# A nanobody against an archaeal molybdopterin synthase sulfur carrier

A phenylalanine on one of the target's strands lay among leucines and a methionine, forming a hydrophobic patch bordered by loops and a charged stretch of helix. The target was the sulfur carrier subunit of molybdopterin synthase from a Thermoprotei archaeon.

Target sequence: MKVKVLLASVFREAAGRKELEEEVPEGFKLADLLHELASRFQGAFNKVLTPSGEVNEDVLLFLNGMSLKKADLELKEGDLIMITSEVVGSR

Starting nanobody: QVQLQESGGGLVQPGGSLRLSCAASGDIRSIDLLGWYRQSPGKQRELVATITSDGIAFHVYSVKGRFTISRENAKNAWYLQMNSLKPEDTGVYYCHAEDSDLNHSWGQGTQVTVSS

Co-folded model of the target and the binder:
């Protein structure tokens, strides 16, 4: 099944692209996808989830327009994920 | 260069509504994301809602069902409709644009105060 991932902020920098189209097995969880992205791109992606599997406080993770605090849910065909930083440095 | 100008802030009672507006001018062709951030005293500026150039909207959980970001392509403007306002929504609201080169542009900020 296919899902789309939109990237902003430091995640766009880490991946070098603003969006990804990912083909994943049925039953694949959002946490599984996030681990795959961390393995592929590293950088900011390594800090999306805490060791307990919760979304890090500095990260905003959206599924179909709604932010999430946990990623242990199953993905569905056509899901839209967005990953960005909750705060922006005033640099 | 992109210039952003906000309007619509103010003082409102809990449960009330406000609509923030942001107008963009300048070199707007490369803008990928549009959004609203807010900053409470003593805190960092945090995202409230964002909308893509294709019109796909994202809202943080704390404003779910109460705030709606929208955009009007013909006017190069986007809006934040804020309903059911709570005291914790108090802060300075900034409109924001991010271009394809990851440059950020900010408005001047508009104060929103929710108090009885």
């Amino acid at each position: 099944m296919k899902v789309k991932v939109l990237l902003a902020s430091v995640f766009r920098e880490a991946a070098g692209r603003k969006e990804l189209e990912e083909e994943v097995p049925e039953g694949f969880k959002l946490a599984d996808l996030l681990h795959e992205l961390a393995s592929r791109f590293q950088g900011a992606f390594n800090k999306v989830l805490t060791p307990s599997g919760e979304v890090n406080e500095d990260v905003l993770l959206f599924l179909n327009g709604m932010s999430l605090k946990k990623a242990d849910l199953e993905l569905k065909e056509g899901d839209l994920i967005m990953i960005t930083s909750e705060v922006v440095g005033s640099r | 260069q992109v210039q952003l100008q906000e309007s619509g802030g103010g003082l409102v009672q809990p449960g009330g509504s406000l609509r923030l507006s942001c107008a963009a001018s300048g070199d707007i062709r490369s803008i990928d994301l549009l959004g609203w951030y807010r900053q409470s005293p003593g805190k960092q500026r945090e995202l409230v809602a964002t909308i893509t150039s294709d019109g796909i909207a994202f809202h943080v959980y704390s404003v779910k069902g109460r705030f709606t970001i929208s955009r009007e392509n013909a006017k190069n403007a986007w809006y934040l409709q804020m309903n059911s306002l709570k005291p914790e929504d108090t802060g300075v609201y900034y409109c924001h644009a991010e271009d394809s080169d990851l440059n950020h542009s900010w408005g001047q900020g508009t104060q929103v105060t929710v108090s009885s």

All structures and binding effects here were computed, and none is an experimental observation. Each trial was made on the incumbent, the best design so far, and compared with it. Numbering is sequential along each chain and follows no antibody scheme.

## Trial 1: T50D/A57Y

T50D/A57Y, in the binder's CDR2, was predicted to impair binding. Thr50 had rested against target Met82, while Ala57 grazed target Gly65. The variant could not be placed reliably. A carboxylate beside methionine may have been costly, but the two edits were not separated.

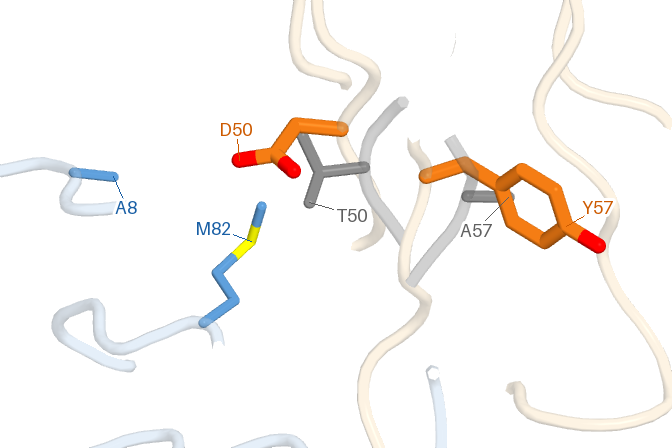
T50D/A57Y with target Ala8 and Met82, showing old side chains in gray, new ones in orange and target residues in blue. Throughout, dashed lines are the polar contacts of just the one model drawn; only those that persist from model to model count as bonds in the text.

## Trial 2: F58I/L102W

With F58I/L102W, predicted affinity decreased. Phe58 in CDR2 had lain against target Leu6, Phe62, Gly65, Leu80 and Met82, and Leu102 in CDR3 against target Arg12 and Glu13. No dependable pose emerged, and either edit could have been responsible.

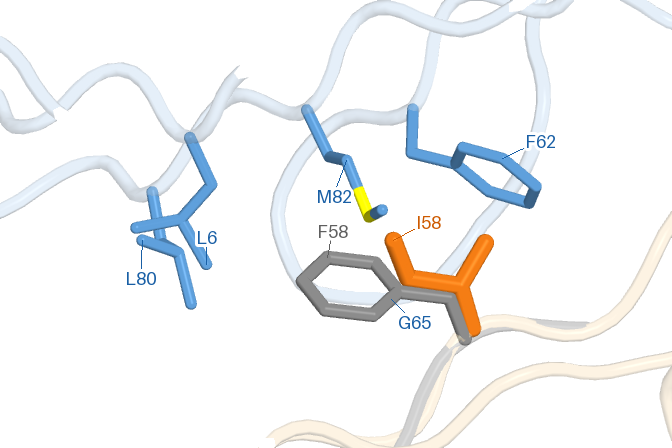
F58I, laid onto the earlier pose, with target Leu6, Phe62, Gly65, Leu80 and Met82.

## Trial 3: S100H

S100H left predicted affinity essentially unchanged and was not kept. Serine and histidine at this CDR3 position both merely brushed target Arg12, so the ring apparently found little to engage.

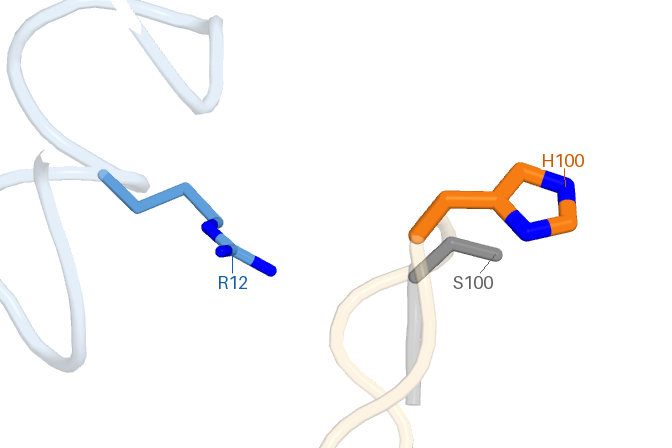
S100H with target Arg12.

## Trial 4: D54E

D54E was predicted to be neutral, and the incumbent stayed. Neither acid at this CDR2 position made a lasting contact with the target, so the extra methylene preserved the charge without reaching a partner.

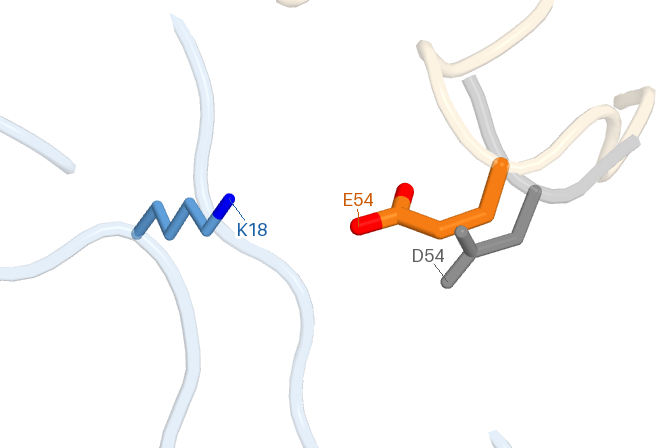
D54E with target Lys18.

## Trial 5: F58I

F58I alone was predicted to destabilize the complex. The phenyl ring had covered the hydrophobic patch around target Phe62, whereas the isoleucine variant had no trustworthy pose. Hydrophobicity evidently was not enough: a branched side chain probably could not replace the broad, flat ring. This edit could have accounted for trial 2 by itself.

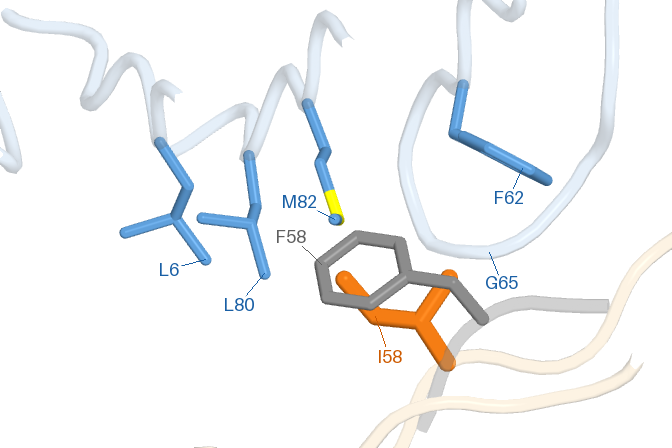
F58I with target Leu6, Phe62, Gly65, Leu80 and Met82.

## Trial 6: A57R

Predicted affinity increased with A57R, which entered the incumbent. Arginine, like alanine before it, only skimmed target Gly65, so the contacts did not explain the gain.

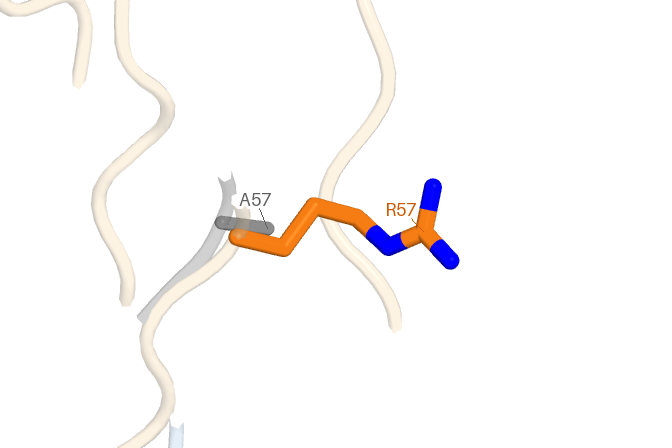
A57R, with no target residue near enough to be drawn.

## Trial 7: I56A/F58L

I56A/F58L was predicted to impair binding. In CDR2, Ile56 had leaned on target Leu80, and Phe58 on target Leu6, Phe62, Gly65 and Met82. The variant's placement was uncertain. Both edits removed nonpolar surface, a plausible cause, though their shares were unknown.

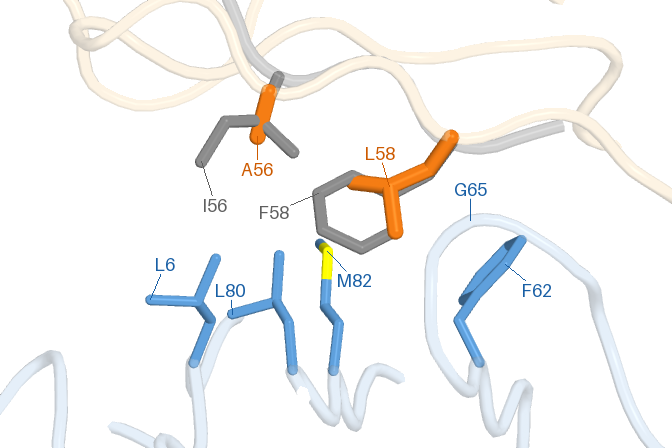
I56A/F58L with target Leu6, Phe62, Gly65, Leu80 and Met82.

## Trial 8: T50S/F58W

For T50S/F58W, predicted affinity decreased sharply. Thr50 had only light contact with target Met82 in this incumbent, while Phe58 covered the patch. No reliable pose was found. The indole may have been too large, although the loss of threonine's methyl group could also have mattered.

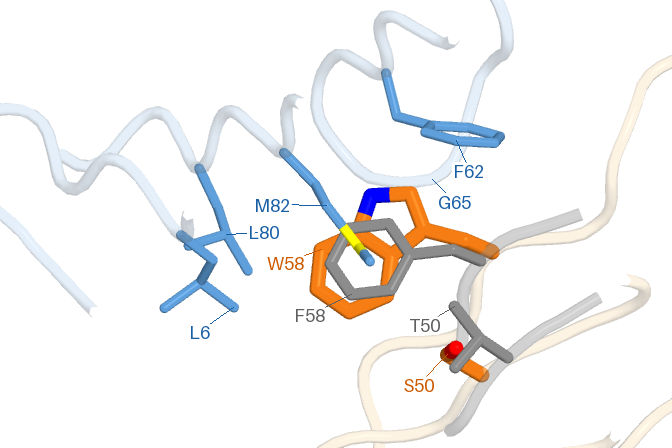
T50S/F58W with target Leu6, Phe62, Gly65, Leu80 and Met82.

## Trial 9: L33R/F58L

L33R/F58L was predicted to destabilize the complex. Leu33 in CDR1 and Phe58 had both pressed against target Met82, and the variant lacked a credible pose. Adding a charge beside the patch and removing the ring were both plausible liabilities.

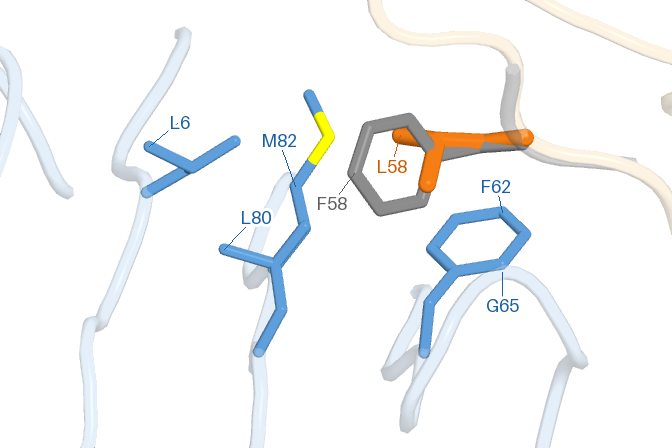
F58L with target Leu6, Phe62, Gly65, Leu80 and Met82.

## Trial 10: L102V

L102V was predicted to improve binding greatly and joined A57R in the incumbent. Leucine had sat against target Glu13; valine kept that contact and added target Ser9. The shorter side chain may have let CDR3 settle closer to where the target's loop met its helix.

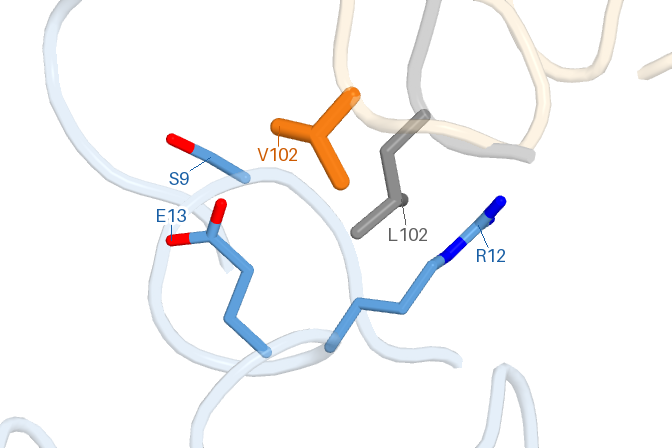
L102V with target Ser9, Arg12 and Glu13.

## Trial 11: F58I/V102I

A large decrease in predicted affinity followed F58I/V102I. Phe58 had covered the patch and Val102 had met target Ser9 and Glu13, but the variant could not be positioned with confidence. Since F58I was already unfavorable alone, this said little about isoleucine at 102.

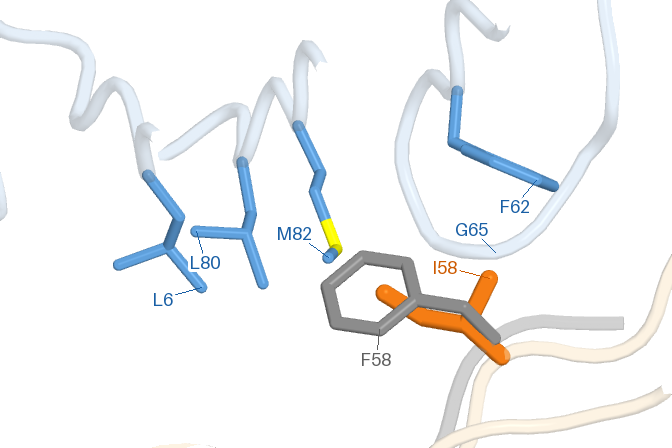
F58I with target Leu6, Phe62, Gly65, Leu80 and Met82.

## Trial 12: V102K/H104K

V102K/H104K, in CDR3, was predicted to impair binding severely. Lys102 kept the contact with target Glu13 but lost Ser9, which Lys104, like the histidine, only grazed. Binder His59 lost its backbone hydrogen bond with target Ser67. Binder Asp32 gained a salt bridge with target Lys18, and binder Asp99 a backbone hydrogen bond to target Arg12, apparently without compensating. Added positive charge near Arg12 may have been unwelcome, but neither lysine was tested alone.

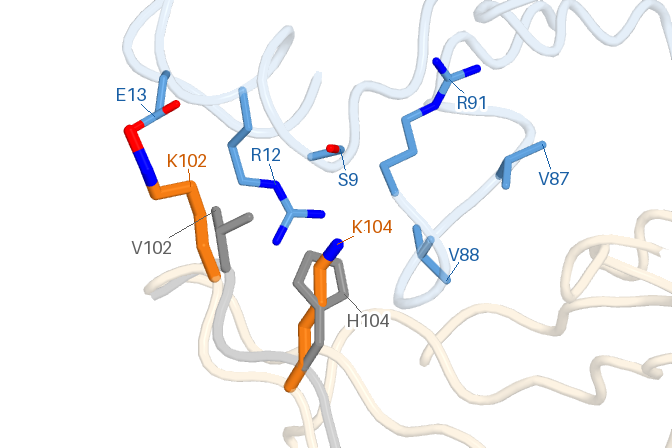
V102K/H104K with target Ser9, Arg12, Glu13, Val87, Val88 and Arg91.

## Trial 13: L34G/S100N

L34G/S100N was predicted to stabilize the complex substantially, and both edits were carried forward. Position 34 in CDR1 had no persistent target contact before or after. Asn100 brushed target Lys18 as well as the Arg12 that serine had grazed, and framework Leu47 gained a backbone hydrogen bond to target Glu86. A subtle repositioning of the binder was possible, but neither edit could be credited individually.

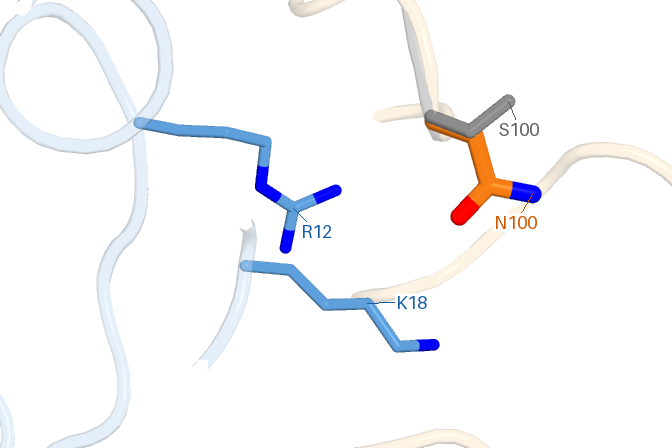
S100N with target Arg12 and Lys18.

## Trial 14: F58Y

Predicted affinity decreased steeply with F58Y. Tyrosine retained target Leu6, Phe62, Gly65 and Met82 but lost Leu80. Binder Tyr37 and His104 also lost their packing with target Val87, and binder Leu47 its hydrogen bond to target Glu86. The hydroxyl probably suited the nonpolar patch poorly and shifted the binder.

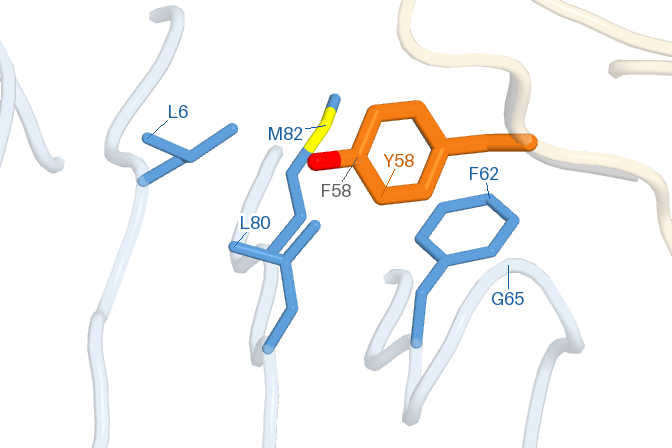
F58Y with target Leu6, Phe62, Gly65, Leu80 and Met82.

## Trial 15: F58H

F58H was predicted to destabilize the complex markedly. Histidine kept target Phe62, Gly65 and Met82 but gave up Leu6 and Leu80. Binder Leu33 picked up Met82 and binder Ile56 picked up Leu6, yet these contacts seemingly could not make up for a smaller, more polar ring.

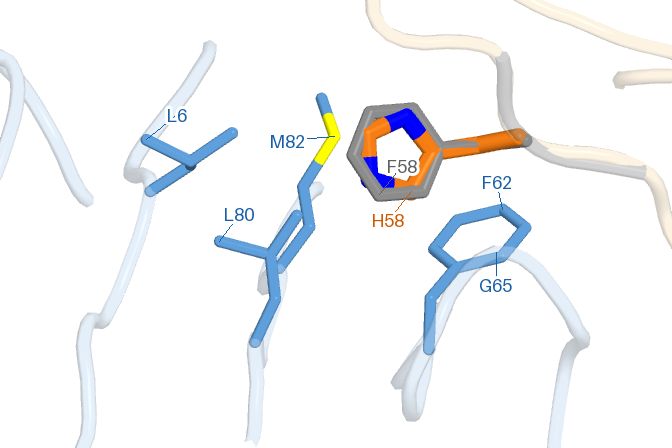
F58H with target Leu6, Phe62, Gly65, Leu80 and Met82.

## Trial 16: T52N

T52N made no appreciable difference to predicted affinity and was set aside. This CDR2 position traded a glancing contact with target Leu6 for one with target Lys18. Binder Asp32 gained a salt bridge with Lys18, and binder Asn100 a backbone hydrogen bond to target Arg12. Such polar contacts may have merely replaced interactions with water.

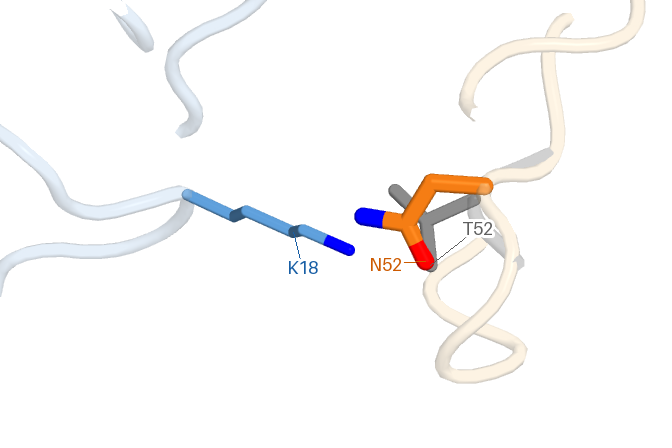
T52N with target Lys18, the old binder laid onto the new pose.

## Trial 17: I56V

Predicted binding held steady with I56V, and isoleucine was retained. The shorter valine only skimmed target Leu80, which isoleucine had met fully, while binder Glu98 gained packing against target Ala8. This edge of the patch appeared to tolerate a small trim.

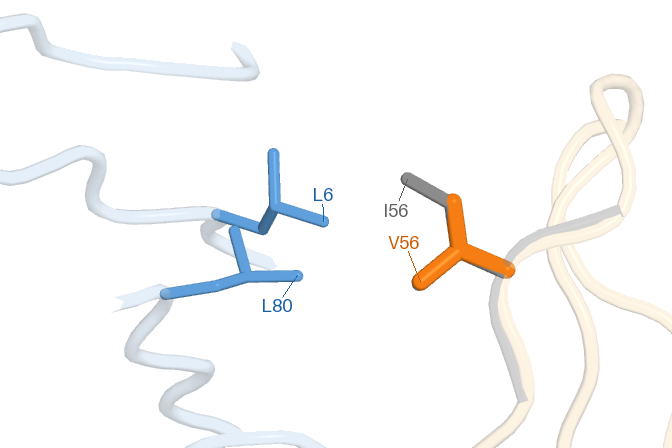
I56V with target Leu6 and Leu80.

## Trial 18: E98R

E98R was predicted to impair binding greatly. Glu98 in CDR3 had accepted a hydrogen bond from the backbone of target Ser9, and the variant yielded no convincing pose. Arginine's side chain could not serve as that acceptor, and its charge may have been repelled by target Arg12.

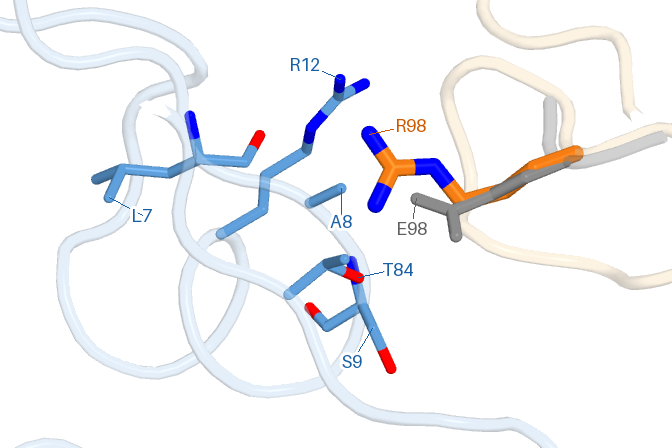
E98R, laid onto the earlier pose, with target Leu7, Ala8, Ser9, Arg12 and Thr84.

## The final design

The best design was the incumbent from trial 13, carrying L34G/A57R/S100N/L102V. Its modelled interface was confident, and its predicted affinity was far above that of the start.

Final nanobody: QVQLQESGGGLVQPGGSLRLSCAASGDIRSIDLGGWYRQSPGKQRELVATITSDGIRFHVYSVKGRFTISRENAKNAWYLQMNSLKPEDTGVYYCHAEDNDVNHSWGQGTQVTVSS

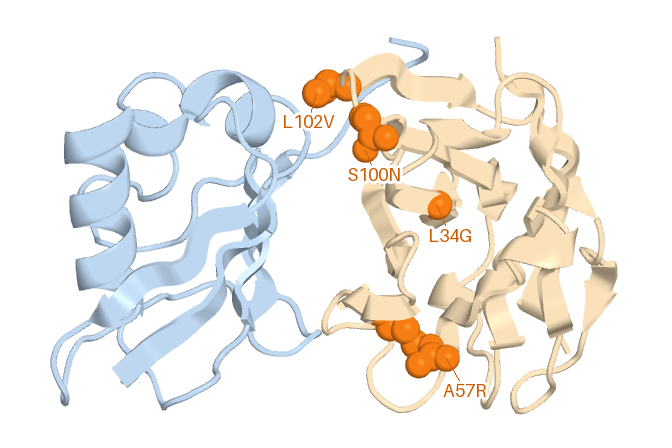
The final complex, with the target pale blue, the binder pale orange and the side chains that differ from the start as orange spheres.

## What this target wants from a binder

Above all, the predictions favored phenylalanine at binder position 58, over target Leu6, Phe62, Gly65, Leu80 and Met82. Isoleucine or valine served at 56. In CDR3 they favored glutamate at 98, bonded to the backbone of target Ser9, and a compact valine at 102, against target Ser9, Arg12 and Glu13. Arg57 and the Gly34/Asn100 pair were also favored, for less clear reasons.

Positions that were never edited completed the modelled interface. Binder Asp32 formed a salt bridge with target Arg12, and Leu47 lay against target Leu60 and Phe62. Binder His59, Tyr61 and Lys64 lined the target loop from Gly65 to Ser67, while Tyr37, His104 and Trp106 gathered around target Val87.

The predictions argued against isoleucine or a polar ring at 58, arginine at 98, and paired lysines at 102 and 104. Leucine and tryptophan at 58 also fared poorly, though only alongside other edits. Extra polar contacts to target Arg12 and Lys18 did not reliably raise predicted affinity.